# Tuning a nanobody against a peptidylprolyl isomerase

A phenylalanine sits beside a glutamate in a loop of this peptidylprolyl isomerase, offering a large, greasy ring next to a negative charge. The site around it combines hydrophobic and polar residues from strands, helices and other loops. Every structure and binding effect described here came from computation, and none was measured.

Target sequence: MADKIKCSHILVKKQGEALAVQERLKAGEKFGKLAKELSIDGGSAKRDGSLGYFGRGKMVKPFEDAAFRLQVGEVSEPVKSEFGYHVIKRLG

Starting nanobody (VHH) sequence: QVQLQESGGGLVQPGGSLRLSCAASGSIIRYATVGWYRQPPGKQREWVATIDIMMRTKYADSVKGRFAISRDNAKNTVYLQMNDLKPEDTAVYYCNADTKDGESWGQGTQVTVSS

Folding the sequences together gives this model.
């Protein structure tokens, strides 16, 4: 029984960039490809944006709240944090 | 290009403590995942700890509860606090920054835990 979720994210500095990521995802571009291309989170970008599994209390609050609301397969709207704007996909 | 420089290694008695620093220059590491690795004498390099951009930390089982990784983005530096040191912690410790533009390694700092 896991109270952890698995997510990927694409982190960009500006809201407009995150909105553009959303549009490219809606157009059918793959999340992992966009993460490698655009994400400024160097560690996760190389792994298709993957952050692995995490529980509550492990991420910054805005990210955590958005991620735990997602259904598996769902992609979030841009989420602002002190690091920039996140586009989050829940994988598990 | 980010350049990494480790410091803070040395000789310490079992049960003692050391704090390693990994100072970055040439680029900001705020957006990098940073890790500590170590190479014990005659053995392969092994992972010790990582900290990501959102301050999430992960540790190898052998160091959990004894080591703490932290970052100070204002100083462009990552630390490894090592407590309750054991002879098996003897190794060259390396930091690694995994940036969008590539992976960078420091030169290493020697930690020796001697009875």
């Amino acid at each position: 029984m896991a109270d952890k979720i698995k997510c990927s994210h694409i982190l960009v500095k500006k809201q407009g960039e995150a909105l553009a990521v959303q549009e490219r995802l809606k157009a059918g571009e793959k999340f992992g490809k966009l993460a490698k291309e655009l994400s400024i989170d160097g560690g996760s970008a190389k792994r298709d944006g993957s952050l692995g599994y995490f529980g509550r209390g492990k991420m910054v609050k805005p990210f955590e709240d958005a991620a735990f609301r997602l259904q598996v397969g769902e992609v979030s709207e841009p989420v602002k944090s002190e690091f920039g704007y996140h586009v989050i996909k829940r994988l598990g | 290009q980010v350049q990494l420089q480790e410091s803070g290694g040395g000789l310490v008695q079992p049960g003692g403590s050391l704090r390693l620093s990994c100072a970055a220059s040439g680029s900001i590491i705020r957006y990098a995942t940073v890790g500590w690795y170590r190479q014990p004498p005659g053995k392969q390099r092994e992972w010790v700890a990582t900290i990501d951009i959102m301050m999430r930390t992960k540790y190898a089982d052998s160091v959990k509860g004894r080591f703490a990784i932290s970052r100070d983005n204002a100083k462009n530096t990552v630390y490894l606090q090592m407590n309750d040191l054991k002879p098996e912690d003897t190794a060259v410790y390396y930091c690694n920054a995994d940036t969008k533009d590539g992976e960078s390694w420091g030169q290493g700092t020697q930690v020796t835990v001697s009875s």

Residues are numbered sequentially along each chain, without an antibody numbering scheme. Each round tested a mutation against the parent, the best design up to that point.

## CDR1

Round 1 tested R30K, and predicted affinity was essentially unchanged. The swap kept a long, positively charged side chain at binder position 30. Neither the starting design nor this variant could be placed reliably on the target, so there were no trustworthy contacts to compare. The starting design remained the parent.

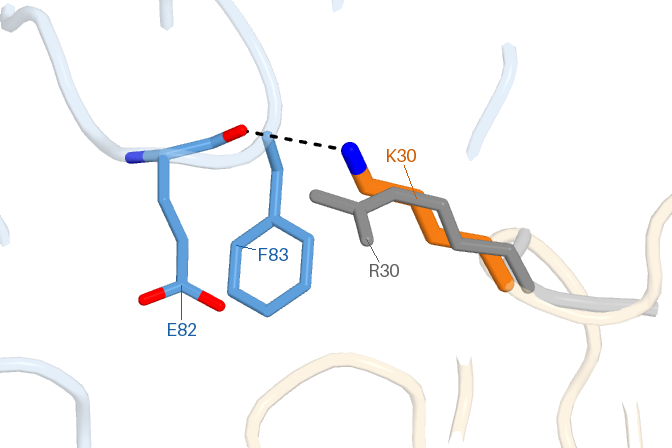
R30K is shown near target Glu82 and Phe83, with the old side chain in gray, the new one in orange and target residues in blue. Here and below, any dashes link polar atoms that lie close in one sampled model; the description keeps to bonds found in a majority of the models.

In round 2, Y31H came out behind in the prediction. Histidine is smaller and more polar than tyrosine and offers less hydrophobic surface. That may have mattered, but with both binding modes uncertain, no particular contact could be blamed. The binder kept Tyr31.

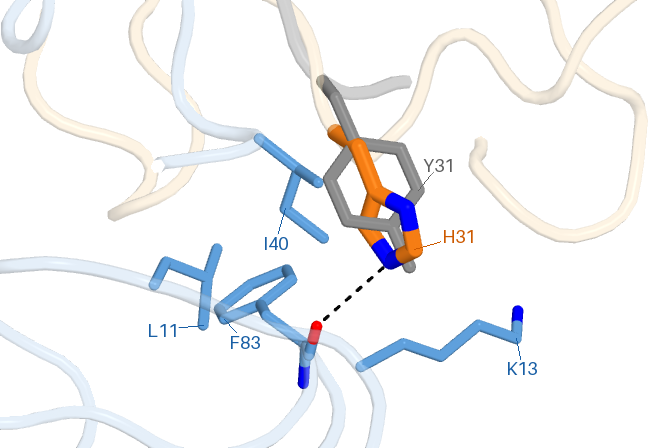
Y31H is shown with target Leu11, Lys13, Ile40 and Phe83.

R30S, in round 3, was disfavored by the calculation, and the complex again lacked a dependable geometry. Serine gave up the length and charge that lysine had preserved, which hinted that one or both were useful here. Arg30 stayed in the binder.

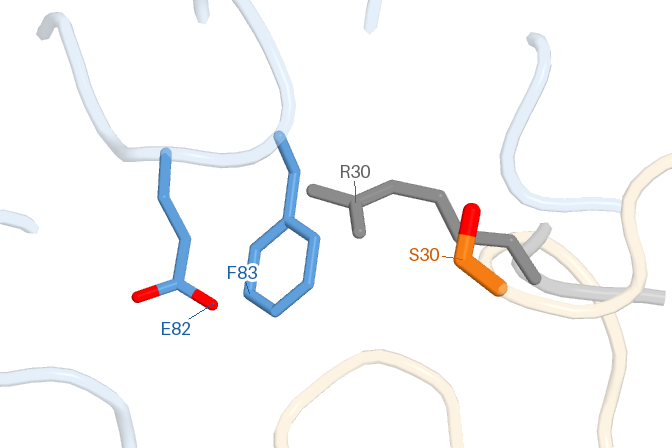
R30S is shown beside target Glu82 and Phe83.

## CDR3 and the target from Glu37 to Lys46

Round 4 introduced D98I, and computed binding went up. With Asp98 the nanobody had no settled position, whereas with Ile98 it docked convincingly, the new side chain resting against Gly43 and Lys46 in a target helix.

A nearby lysine might seem to call for aspartate, but most of a lysine side chain is hydrocarbon, and glycine leaves the helix surface open to close approach. Isoleucine could plausibly cover this patch without the cost of stripping water from a carboxylate. The D98I design became the parent.

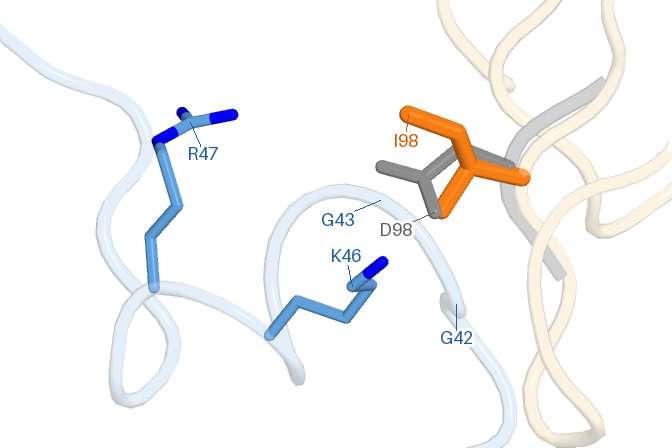
D98I is shown with target Gly42, Gly43, Lys46 and Arg47.

With K100N in round 5, predicted affinity was lower. The binder's Lys100 had formed a hydrogen bond to the backbone of target Glu37, while Asn100 only grazed target Ser39, Ile40 and Gly42. Asparagine can donate hydrogen bonds too, but it was probably too short to make this one. A new contact between binder Arg30 and target Phe83 did not compensate, and Lys100 was retained.

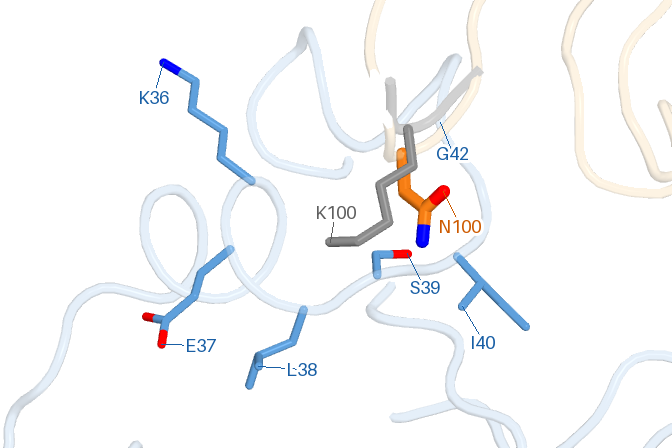
K100N is shown along the target stretch from Lys36 to Gly42.

## CDR2 and the target's Leu51, Met59 and Asp41

Round 6 tried R56K, which was strongly disfavored by the calculation. In the parent, binder Arg56 hydrogen-bonded to the backbone of target Leu51 and lay against Leu51 and Met59. With lysine, the model no longer gave a reliable complex. Positive charge alone was evidently insufficient, and arginine's extra reach and flat guanidinium group may have been what let it bond and pack at once.

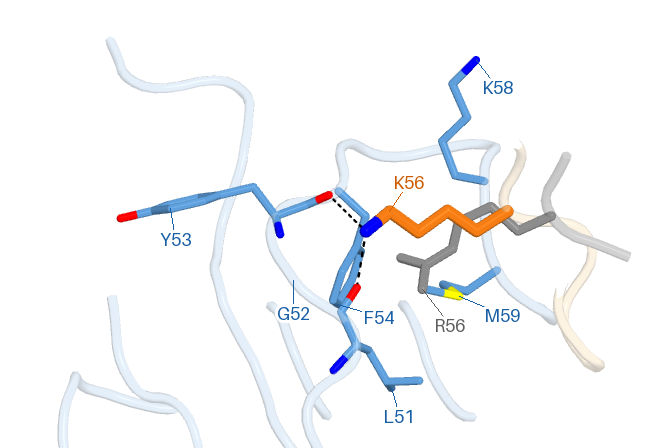
R56K is shown with target Leu51, Gly52, Tyr53, Phe54, Lys58 and Met59.

Computed binding fell steeply with R56E in round 7. The docking again became uncertain, leaving no dependable replacement for the arginine's contacts with target Leu51 and Met59. Glutamate is shorter, oppositely charged and normally unable to donate a hydrogen bond from its side chain, so it was a poor chemical stand-in. Neither substitution was carried forward.

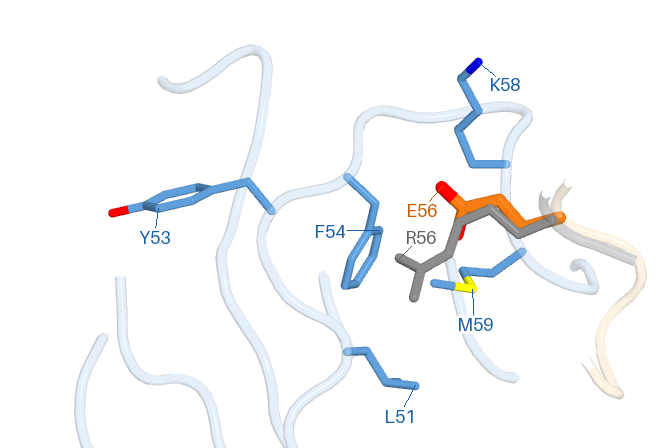
R56E is shown with target Leu51, Tyr53, Phe54, Lys58 and Met59.

In round 8, I53H finished far behind the parent in the prediction. Binder Ile53 had rested against target Asp41, and the histidine variant had no credible placement. Histidine might look like a natural partner for aspartate, but the existing contact was one of packing, and a rigid, polar ring may not have fitted the same space.

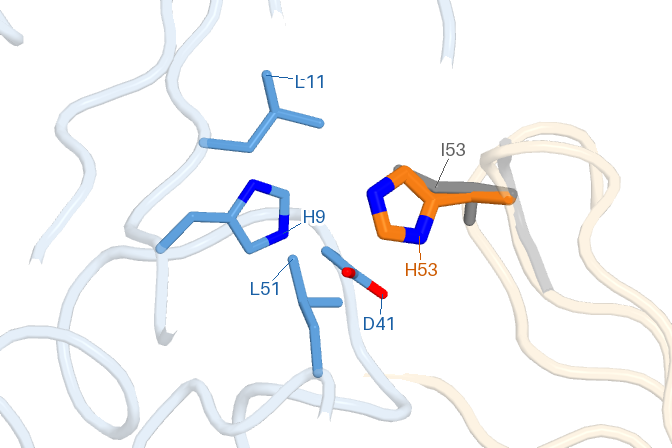
I53H, with the variant laid onto the parent's pose, is shown among target His9, Leu11, Asp41 and Leu51.

I53V, in round 9, was about level with the parent by the score. Valine preserved the contact with target Asp41, while the surroundings shifted. Binder Met54 gained contacts with target His9 and His86, and binder Met55 reached target Phe83. Meanwhile binder Tyr31 lost its contact with Phe83 and its backbone hydrogen bond to target Gly42. These gains and losses may have cancelled, and the parent kept Ile53.

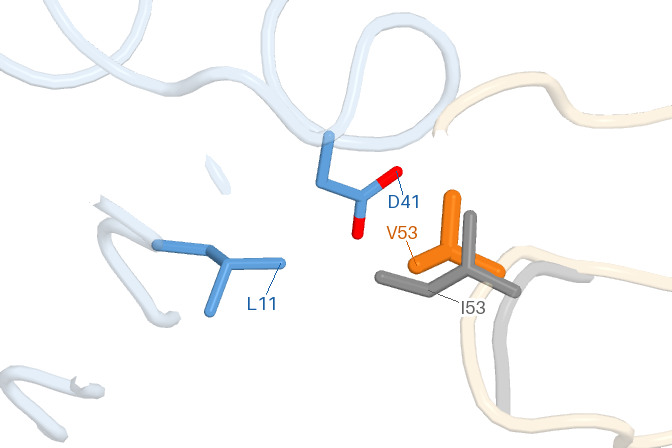
I53V is shown next to target Leu11 and Asp41.

## Contacts across the three binding loops

Round 10 returned to CDR3 with K100T, and predicted affinity dropped. The parent's hydrogen bond from Lys100 to the backbone of target Glu37 gave way to a complex too uncertain to interpret. Threonine, like asparagine, is short and neutral, so both results suggested that lysine's reach, its charge or both were useful. The lysine stayed.

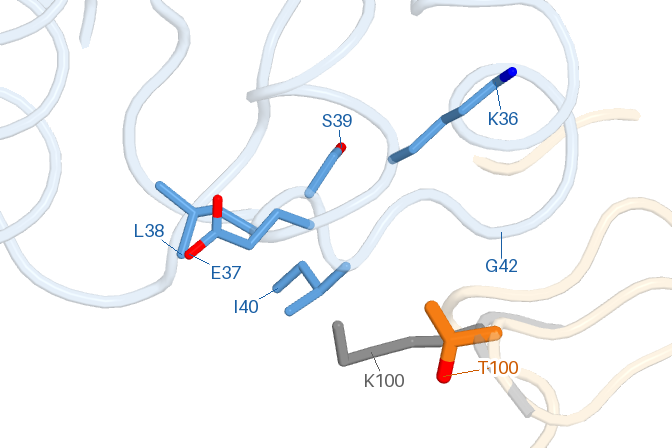
K100T is shown with target Lys36, Glu37, Leu38, Ser39, Ile40 and Gly42.

I53Y followed in round 11 and was far inferior by the score. Where binder Ile53 had sat against target Asp41, tyrosine yielded no well-defined binding mode. This echoed the histidine result: a ring seemed hard to accommodate here even when it carried a possible hydrogen-bond donor for the aspartate. The mutation was discarded.

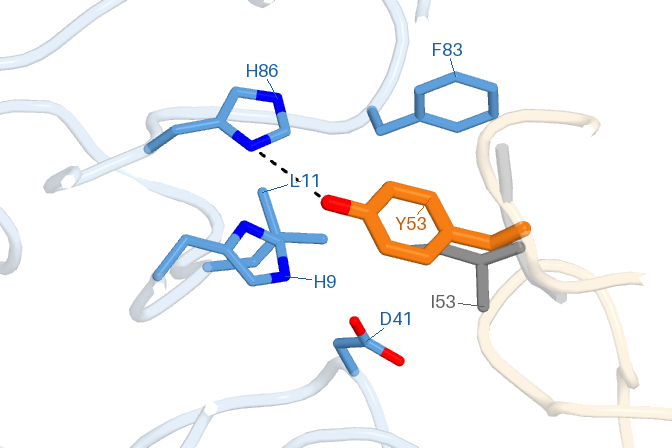
I53Y is shown among target His9, Leu11, Asp41, Phe83 and His86.

Round 12 brought R30W, and computed binding went down sharply. In this parent, binder Arg30 hydrogen-bonded to the backbone of target Glu82, whereas the tryptophan variant could not be docked with confidence. Nearby target Phe83 might have seemed inviting for an aromatic ring. Taken with the earlier lysine and serine variants, however, the result suggested that a long, flexible, positive side chain better suited this acidic spot. Arg30 was kept.

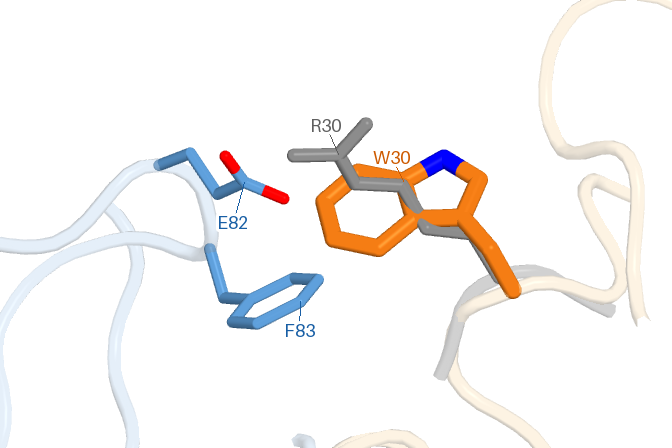
R30W is shown beside target Glu82 and Phe83.

In round 13, I53L came out ahead in the prediction. Leucine retained isoleucine's contact with target Asp41 and added one with target Phe83. The two side chains have the same atoms, but leucine branches farther from the backbone, which probably put its methyl groups within reach of the ring. Binder Tyr31 lost its backbone hydrogen bond to target Gly42, apparently an affordable price. The new parent carried D98I+I53L.

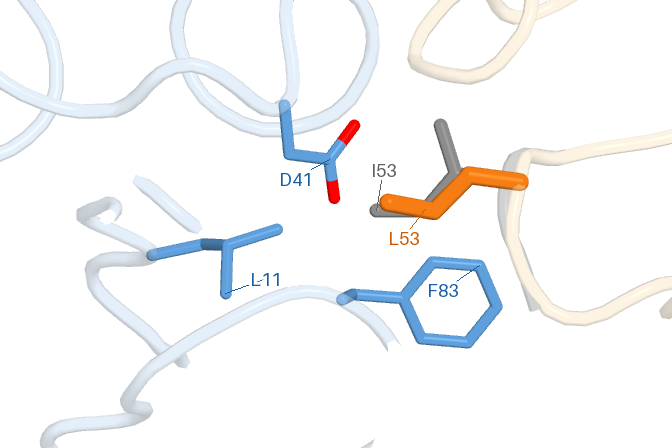
I53L is shown with target Leu11, Asp41 and Phe83.

## The hydrophobic surface around target Met59 and its surroundings

R56F, the mutation of round 14, was disfavored by the calculation. Binder Phe56 lay against target Phe54, Lys58 and Met59, but gave up the arginine's hydrogen bond and packing with target Leu51. Binder Met54 also gained contacts with target Leu51, Val60 and Phe83.

Unlike lysine and glutamate in the earlier parent, phenylalanine preserved a defined complex, perhaps because its flat face could do part of arginine's packing. It could not supply the hydrogen bond, and Arg56 remained.

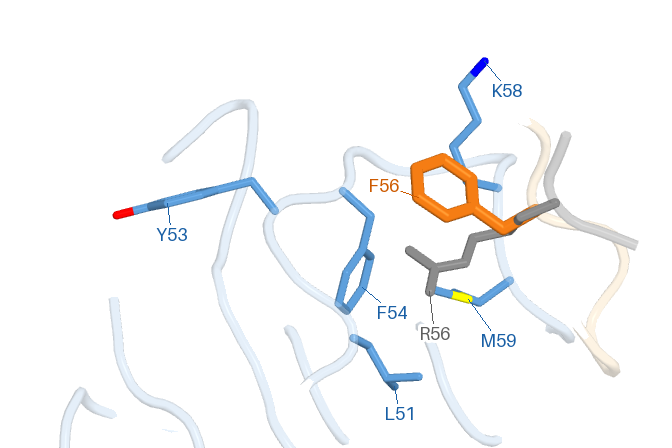
R56F is shown with target Leu51, Tyr53, Phe54, Lys58 and Met59.

With M54F in round 15, predicted affinity was much higher. Binder Met54 had touched target Met59 and Phe63. The phenylalanine kept those partners and also met target His9, Leu51, Val60, Phe83 and His86.

Together these residues outlined a pocket of aliphatic and aromatic side chains. A broad, rigid ring probably filled it more completely than the slender methionine, with less flexibility to lose on binding. The mutation was adopted, making D98I+I53L+M54F the parent.

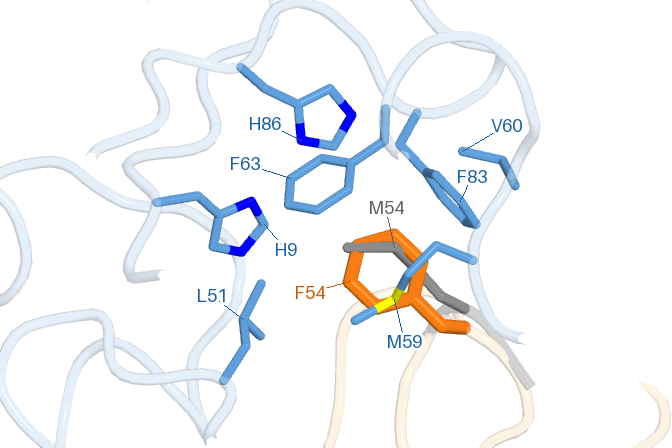
M54F is shown among target His9, Leu51, Met59, Val60, Phe63, Phe83 and His86.

Round 16 examined T99S in CDR3, and computed binding hardly moved. Both threonine and serine only brushed target Gly42. The methyl group that distinguishes them seemed to contribute little at this fringe of the interface, and the parent kept Thr99.

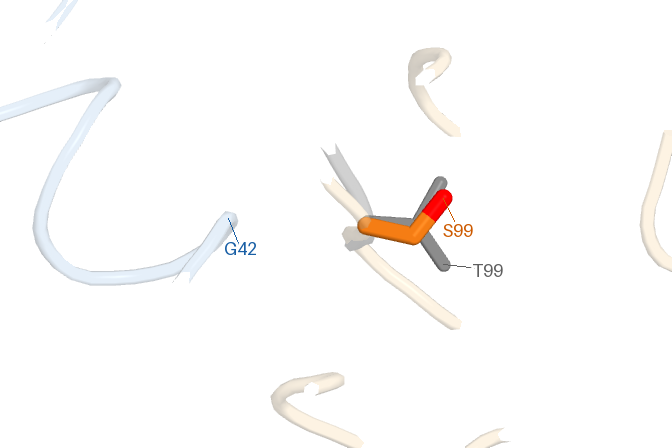
T99S is shown near target Gly42.

In round 17, L53F came out far behind in the prediction. Binder Phe53 maintained leucine's contacts with target Asp41 and Phe83 and added target His9 and Leu11. Elsewhere, though, binder Arg30 lost its hydrogen bond to the backbone of target Glu82, and binder Phe54 lost contact with target Phe83.

The ring seemed to win its own contacts by disturbing those of other residues. Histidine and tyrosine had also fared badly here, so ring shape or bulk was a likelier common cause than polarity. Leu53 was retained.

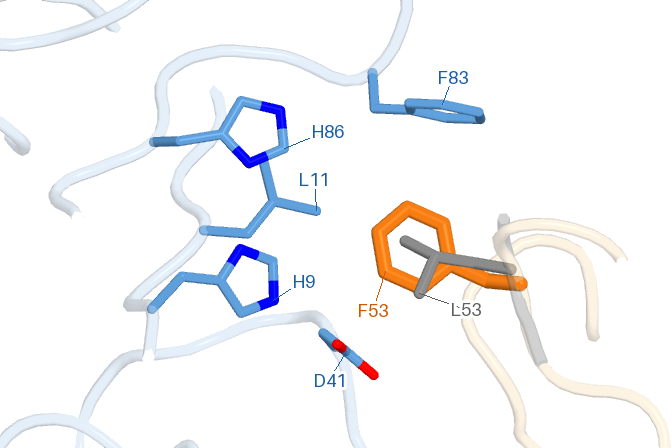
L53F is shown with target His9, Leu11, Asp41, Phe83 and His86.

## What the target wants from a binder

The best design overall was D98I+I53L+M54F, from round 15. It was far superior to the start by the score and had a confidently modelled interface.

Final nanobody sequence: QVQLQESGGGLVQPGGSLRLSCAASGSIIRYATVGWYRQPPGKQREWVATIDLFMRTKYADSVKGRFAISRDNAKNTVYLQMNDLKPEDTAVYYCNAITKDGESWGQGTQVTVSS

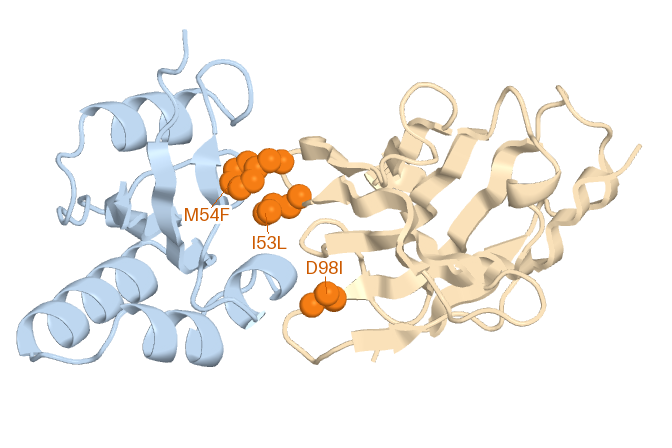
The whole final complex is shown with the target in pale blue, the binder in pale orange and the side chains that differ from the start as orange spheres.

The predictions favored hydrophobic side chains matched in shape to their sites. Binder position 54 did best with phenylalanine in the pocket around target Met59 and Phe63. Its neighbor at 53 needed a branched aliphatic side chain, preferably leucine, against target Asp41 and Phe83. At 98, isoleucine was preferred to aspartate over target Gly43 and Lys46.

Around this core, the calculations favored long, basic side chains that reached the target backbone. In the final model, binder Arg56 hydrogen-bonded to target Leu51 and binder Lys100 to target Glu37. Binder Arg30 did the same with target Glu82 and also formed a salt bridge to it. Binder Tyr31 lay against target Leu11, Lys13, Ile40 and Phe83 and hydrogen-bonded to Lys13 and the Phe83 backbone. Target Phe83 was thus a shared partner for binder positions 30, 31, 53 and 54.

The predictions argued against rings at binder position 53, histidine at 31, serine or tryptophan at 30, short neutral residues at 100, and every tested replacement of Arg56, even lysine. Position 99 tolerated either small hydroxyl side chain. Extra contacts did not by themselves raise predicted affinity, and were worth pursuing only when the main anchors survived.